A tyrosine on one of the target's helices lay between the starting binder's first and third binding loops (CDR1 and CDR3), offering a ring to lean on and a hydroxyl for hydrogen bonding. The target was a HEAT repeat domain-containing protein from Actinomycetes, and the binder was a nanobody, numbered here sequentially.

Target: MANLLAWFPEYAPTSIPLLTSFVADEGTPAAAATGLVALGLLGEPSVVPSVRRYLDSPFDELRWASAFALTRLGVTDPGVTDALTAALAHPPARSEEMMFLGGDHLGLAAMALTRTPAATTPRAIDAMLAGLANRTDSEKYYLASELFTLVFPADACEVPRSFGGLSRMQQRVIRFVAEREPSVWPSTAMYALRQWNIPTLHADLRTYVGAGPREQ

Starting nanobody: QVQLQESGGGLVQPGGSLRLSCAASGRIFLFAVMSWFRQAPGKEREFVATARWLSDTTFYADSVQGRFTVSRDNAKNTVYLQMNSLKPEDTAVYYCAIEQGYGDDEPETYWGQGTQVTVSS

Here is the predicted structure of the unmutated complex.
């Protein structure tokens, strides 16, 4: 229900009171988090005070969902950044309520974090890399899309031909990927790498970074 | 399921413009990645442009950078490709694609039927 209301922003005057009550009265943190996501997607600045109080919630789900919503509403102070990095570094357990969001709270948290001034700080990058670790391809798919498009922007004026020409942040991200099991990446991530002359076949990627073939 | 319908193709002279639309029906997730591809006769399908459903981040193939613009209307479940300064090399069937997944399922790619763009004098 909450996610359906986010699809029709023209009904925001009706939806906002319903979603606000839903978040306040909902018995499970995961369900309330869907309401917070929806409030952020509706985009009405008047909900900022209602949403902000959940940044200090004892529940991980409410902290990251409120931070996502605040980012969508133009609020990116350090409390928002802290909640998003925590959710990526130590993700909450998955739940049926989160399946309605596509089951990808990591993707939402990354999408929000990449829109903050802290997006390329070592802490933010580390949090997104932690979110990739030990995850199925499905679980990390949208996170990878956000991370790679941030780190390898399409509008770069000069693109290096080798690993050594990449920035330290870029090298760190590519080395992280090359040193792990091959993954299925979204097309956006694959094309970002290709535009930066970075091999997308995993064996070639390991050679690109100077890592040898991986042993199983 | 997701179904995609491209429209707006046609015949145009070099230097002209066209605007392609991709209307999506069915269940589209908030994270969906929407892309444009094209396939010229006798060639492999190639990437053109991509946009993410909730993001304004876009990518373009080098051959179309600066001439094509992708945009989205989330309320209409529609993605657009504005094609300016068209060249004969842009002649192809243009396809819309959506990449999405949910829960523990593997991500899936859904393809439209394509719309023909022909650039010739």
């Amino acid at each position: 229900m909450a996610n359906l209301l986010a699809w029709f922003p023209e009904y925001a005057p009706t939806s906002i009171p319903l979603l606000t009550s839903f978040v306040a009265d909902e018995g499970t943190p995961a369900a309330a988090a869907t309401g917070l996501v929806a409030l952020g997607l509706l985009g009405e600045p008047s909900v900022v005070p209602s949403v902000r109080r959940y940044l200090d919630s004892p529940f991980d789900e409410l902290r990251w969902a409120s931070a996502f919503a605040l980012t969508r509403l133009g609020v990116t102070d350090p409390g928002v950044t802290d909640a998003l990095t925590a959710a990526l570094a130590h993700p909450p357990a998955r739940s049926e309520e989160m399946m309605f969001l596509g089951g990808d709270h990591l993707g939402l948290a990354a999408m929000a974090l990449t829109r903050t001034p802290a997006a390329t700080t070592p802490r933010a990058i580390d949090a997104m890399l932690a979110g990739l670790a030990n995850r199925t391809d499905s679980e990390k798919y949208y996170l990878a899309s956000e991370l790679f498009t941030l780190v390898f922007p399409a509008d770069a004026c000069e693109v290096p031909r080798s690993f050594g020409g990449l920035s330290r942040m870029q090298q760190r991200v590519i080395r992280f990927v090359a040193e792990r099991e091959p993954s299925v990446w979204p097309s956006t991530a694959m094309y970002a790498l290709r535009q930066w002359n970075i091999p997308t076949l995993h064996a070639d990627l390991r050679t690109y970074v100077g890592a040898g073939p991986r042993e199983q | 399921q997701v179904q995609l319908q491209e429209s707006g193709g046609g015949l145009v002279q070099p230097g002209g413009s066209l605007r392609l639309s991709c209307a999506a029906s069915g269940r589209i997730f908030l994270f969906a990645v929407m892309s444009w591809f094209r396939q010229a006769p006798g060639k492999e399908r190639e990437f053109v442009a991509t946009a993410r459903w909730l993001s304004d981040t876009t990518f373009y193939a080098d051959s179309v950078q600066g001439r094509f613009t992708v945009s989205r209307d989330n309320a209409k479940n529609t993605v657009y490709l504005q094609m300016n300064s068209l060249k004969p090399e842009d002649t192809a069937v243009y396809y819309c694609a959506i990449e999405q997944g949910y829960g523990d399922d593997e991500p899936e790619t859904y393809w439209g039927q394509g719309t023909q763009v022909t650039v010739s004098s």

That tyrosine was target Y142. Each round compared swaps in the binder with the reference, the best design so far. All structures and binding effects were computed rather than measured.

## Round 1: D104E

D104E in CDR3 left predicted binding flat. The aspartate had formed a salt bridge with target R94 while sitting near the like-charged target E139. The longer glutamate only grazed target S138, so losing an attraction and a repulsion together may have evened out. D104 stayed.

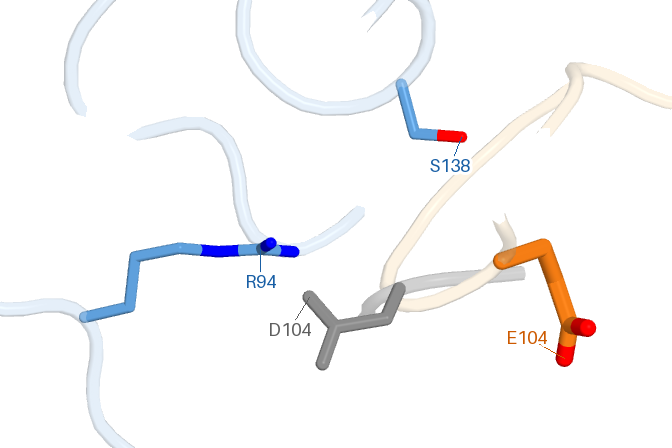
D104E near target R94 and S138, with the old side chain gray, the new one orange and target residues blue. Only one of the repeated predictions is pictured each time, with dashes for its possible hydrogen bonds; the text follows the consensus of the predictions, so the two can differ.

## Round 2: F31Y and G103S

F31Y in CDR1 and G103S in CDR3 together brought no change in predicted binding. The tyrosine kept the phenylalanine's contacts with target M111 and Y142 but traded target L101 and L108 for target G103. The serine lost the glycine's backbone hydrogen bond to target S138. Neither swap was kept.

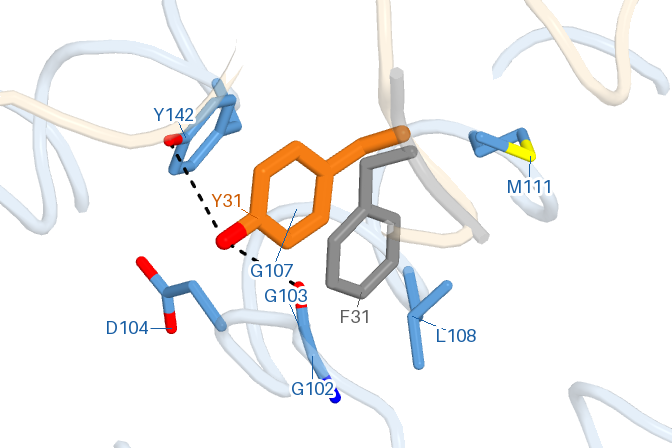
F31Y among target G103, L108, M111 and Y142.

## Round 3: F59L

The binder with F59L in CDR2 was predicted to outbind the reference. The phenylalanine had rested against target T149, A154 and A192, whereas the leucine met target T188. A smaller hydrophobic side chain may have let the binder settle better, and framework N74 now reached target W7. This became the reference.

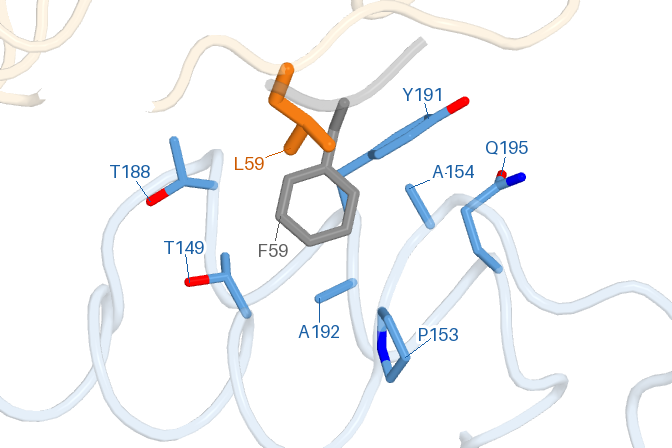
F59L with target T149, A154, T188 and A192.

## Round 4: G101L

With G101L in CDR3, binding was expected to decrease. The leucine preserved the backbone hydrogen bond to target Y142 and added contacts with target S138, Y141 and Y142. However, binder D56 lost its salt bridge to target R115, and binder Y102 its backbone bond to target S138. Those losses may have outweighed the packing, and the glycine stayed.

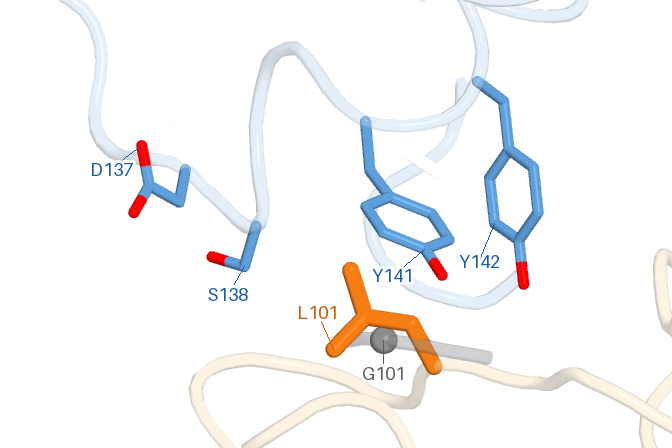
G101L beside target S138, Y141 and Y142.

## Round 5: E106H

E106H in CDR3 sent predicted binding down. Both side chains merely brushed the target around S138, so direct contacts explained little. The cost may have been indirect, since the salt bridges from binder D56 and D104 to target R115 and R94 disappeared. The swap was dropped.

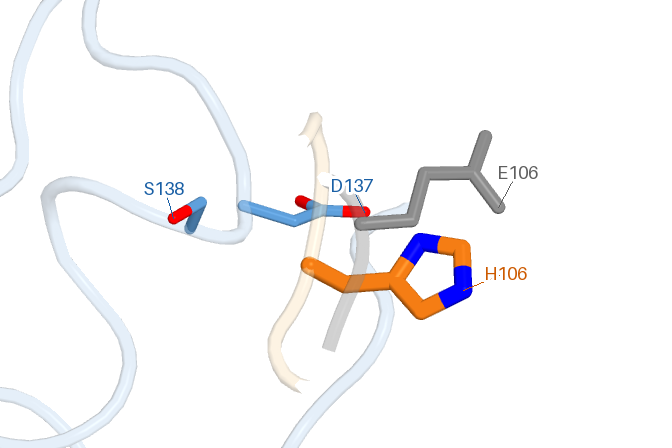
E106H near target D137 and S138.

## Round 6: F29H, F31Q and D105Y

Three swaps came together, F29H and F31Q in CDR1 and D105Y in CDR3, and the predicted outcome was an improvement. The histidine kept the contact with target G102, added a hydrogen bond to its backbone and reached target Y142. The glutamine bonded to the backbone of target G107 while lying against target L108, M111 and Y142. The tyrosine gave up a backbone bond to target S138.

Unlike phenylalanine, histidine and glutamine can satisfy exposed backbone groups, which plausibly helped, though no single swap could be credited. All three entered the reference.

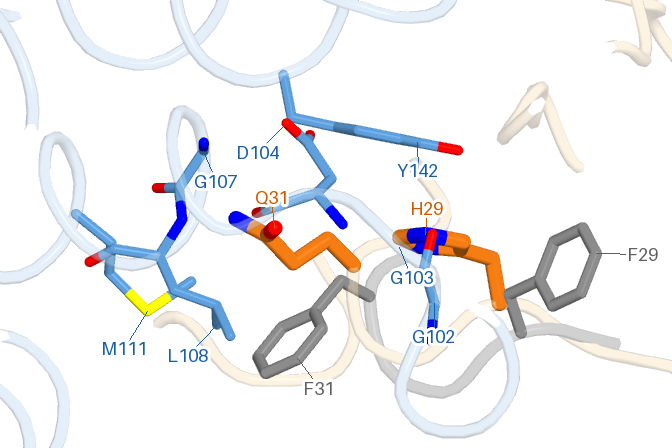
F31Q and F29H near target G102, G107, L108 and Y142.

## Round 7: G103D

The binder with G103D was predicted to underperform the reference. The aspartate gained a salt bridge with target R94 and touched target M99, but lost the glycine's backbone bond to target S138 and approached target E139. Repulsion from that acid may have offset the new attraction. G103 stayed.

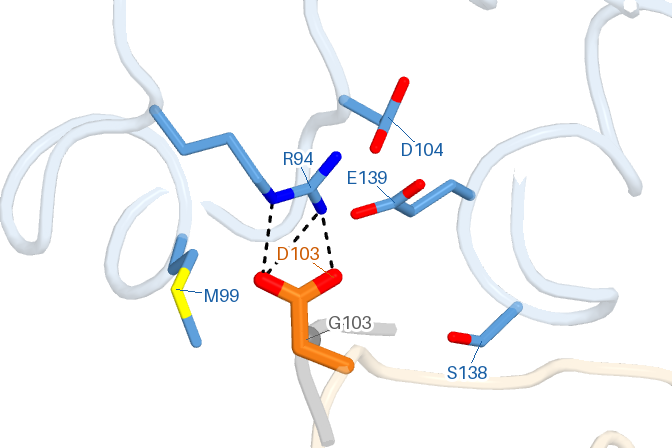
G103D with target R94, M99, S138 and E139.

## Round 8: G101L

On the current reference, G101L was expected to leave binding level. The leucine again added packing against target S138, Y141 and Y142, while elsewhere binder S35 lost its hydrogen bond to target S187. The same local contacts had fared worse in round 4, suggesting that the surrounding sequence mattered. The reference stood.

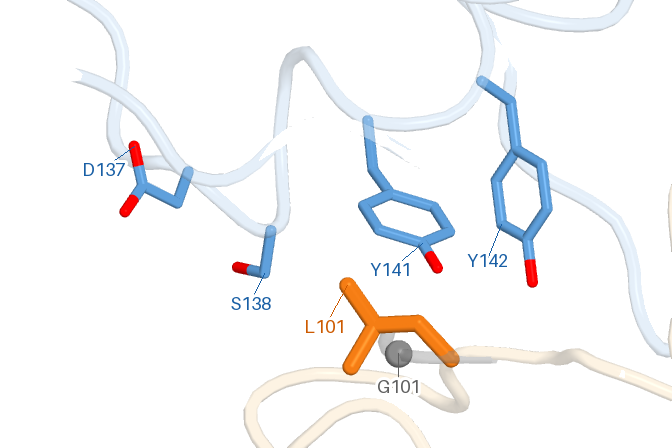
G101L near target D137, S138, Y141 and Y142.

## Round 9: Q31L and A32N

Q31L and A32N in CDR1 lowered predicted binding. The leucine abandoned the glutamine's hydrogen bond to target G107 and shifted toward target L101 and G102, bonding to target Y142 through its backbone. Binder H29 lost its hold on target G102 and Y142, while position 32 remained marginal. Disrupting the loop's polar contacts was a plausible cause, and both swaps were discarded.

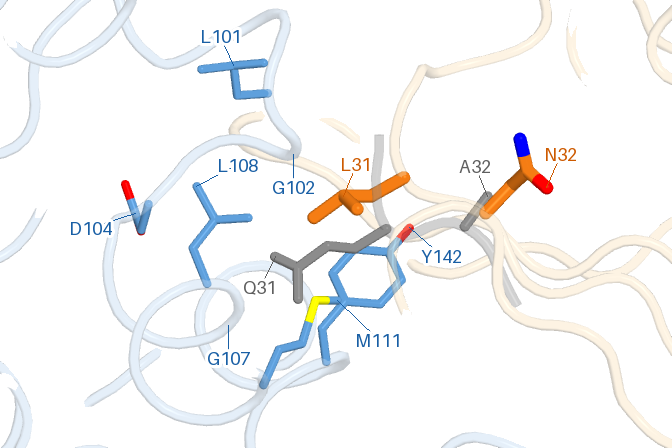
Q31L and A32N near target L101, G102, G107 and Y142.

## Round 10: R52K

R52K in CDR2 produced no change in predicted binding. Lysine retained arginine's salt bridge with target E146 and hydrogen bonds to target S145, added a bond to target T149 and avoided the like-charged target R115. Losses elsewhere, including binder S55's bond to target R115, may have cancelled the benefit. R52 stayed.

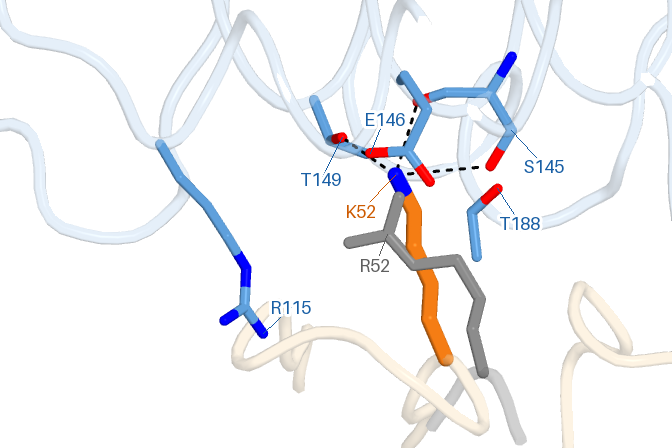
R52K among target R115, S145, E146 and T149.

## Round 11: E99D

The binder with E99D in CDR3 was predicted to fall short of the reference. Glutamate had hydrogen-bonded to target Y141 and S187. The shorter aspartate held target S187 and reached the backbone of target T188, but lost the bond to the tyrosine. The whole binder shifted and its Q31 let go of target G107, suggesting that glutamate's length helped set the pose. E99 stayed.

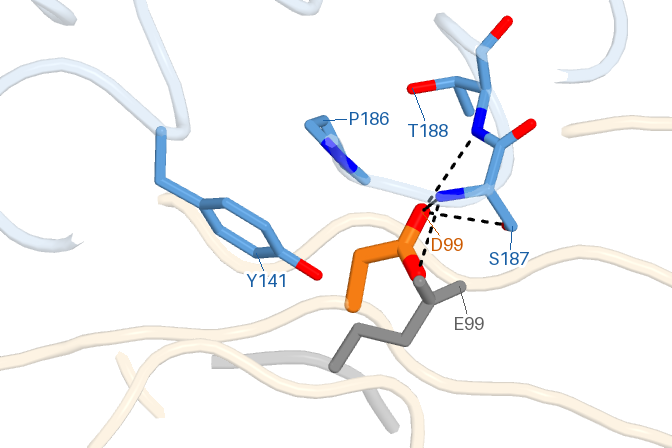
E99D with target Y141, P186, S187 and T188.

## Round 12: T50L, L54W and G103E

With T50L and L54W in CDR2 and G103E in CDR3, binding was expected to decrease. L50 added target Y191 to its contact with target T188. W54 still met target L41 and R72 but lost target M111, and E103 lost the backbone bond to target S138. The blame could not be divided, and none was kept.

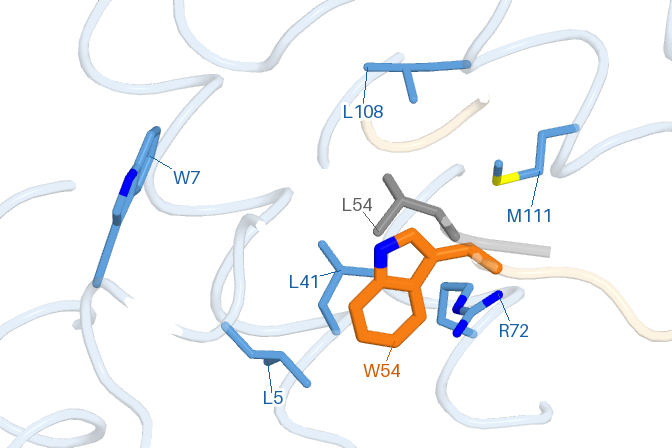
L54W near target L41, R72 and M111.

## Round 13: S35G, L54W and S55L

S35G in CDR1, with L54W and S55L in CDR2, sent predicted binding far down. The first and last removed serine hydrogen bonds to target S187 and R115, respectively, although L55 touched target M111. W54 left target L41, M111 and R72 for target W7. Losing several anchors at once probably explained the steep fall, and the reference stood.

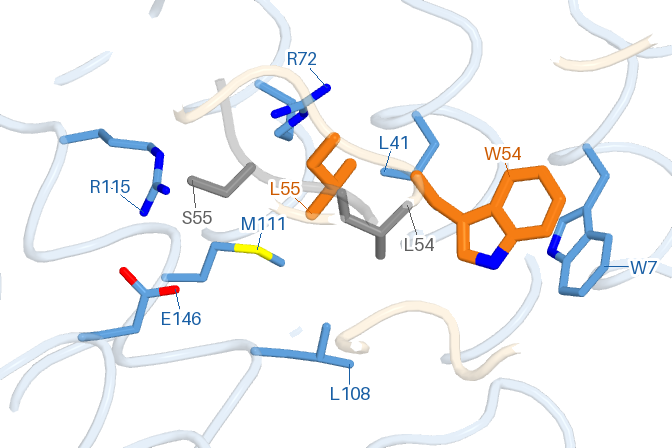
L54W and S55L with target W7, L41, R72, M111 and R115.

## Round 14: R52K and G101L

R52K and G101L were combined, and the predicted outcome was an improvement. K52 kept the salt bridge to target E146, bonded to target T149 and avoided target R115. L101 added its packing against target S138, Y141 and Y142, and binder L59 gained target A154 and A192. Each swap alone had only tied with this reference, so the gain appeared to need both. They were carried forward.

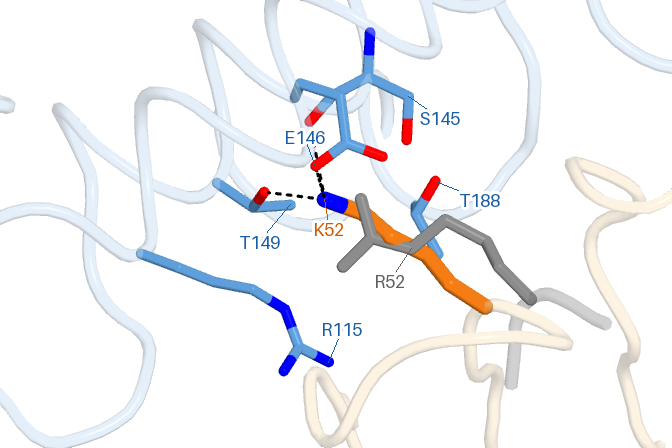
R52K with target R115, S145, E146, T149 and T188.

## Round 15: Y102D

The binder with Y102D in CDR3 was predicted to outbind the reference. Neither residue made lasting contact with the target. Binder L54 regained target L41 while binder K52 lost some contacts, leaving the gain without a clear explanation. The swap was kept.

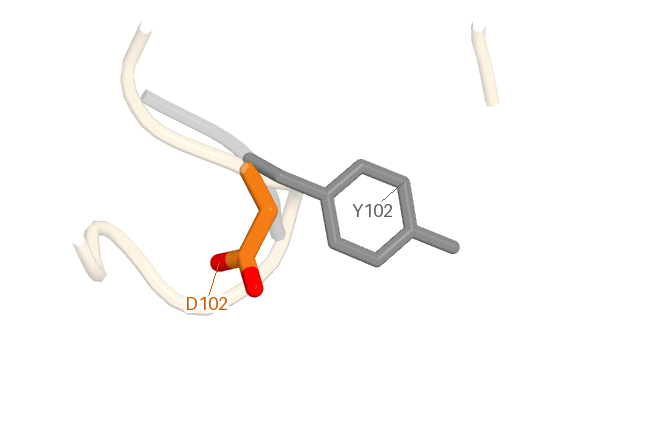
Y102D, with no target residue close enough to be drawn.

That design was the best overall, carrying F29H, F31Q, R52K, F59L, G101L, Y102D and D105Y. It was predicted to bind far better than the start, with a confidently modelled interface.

Final nanobody: QVQLQESGGGLVQPGGSLRLSCAASGRIHLQAVMSWFRQAPGKEREFVATAKWLSDTTLYADSVQGRFTVSRDNAKNTVYLQMNSLKPEDTAVYYCAIEQLDGDYEPETYWGQGTQVTVSS

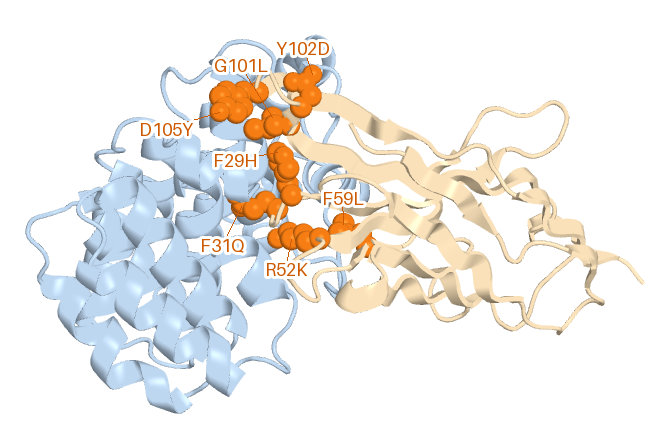
The final complex, with the target pale blue, the binder pale orange and side chains that differ from the start as orange spheres.

Against this target, the predictions favored polar side chains that could also pack at binder positions 29 and 31, facing target Y142 and the backbone from target G102 to G107. They favored a positive charge at binder 52 for target E146, and glutamate at binder 99 for target S187. Leucine suited binder 54 against target L41 and M111, binder 59 against the target helix from T188 to Q195 and, in K52's company, binder 101 against target Y141 and Y142.

The predictions argued against shortening binder E99, replacing binder E106 with histidine or putting an acid at binder 103, near target E139. Tryptophan at binder 54 and removal of the serines at binder 35 and 55 also looked unfavorable, though these were tested only in combinations.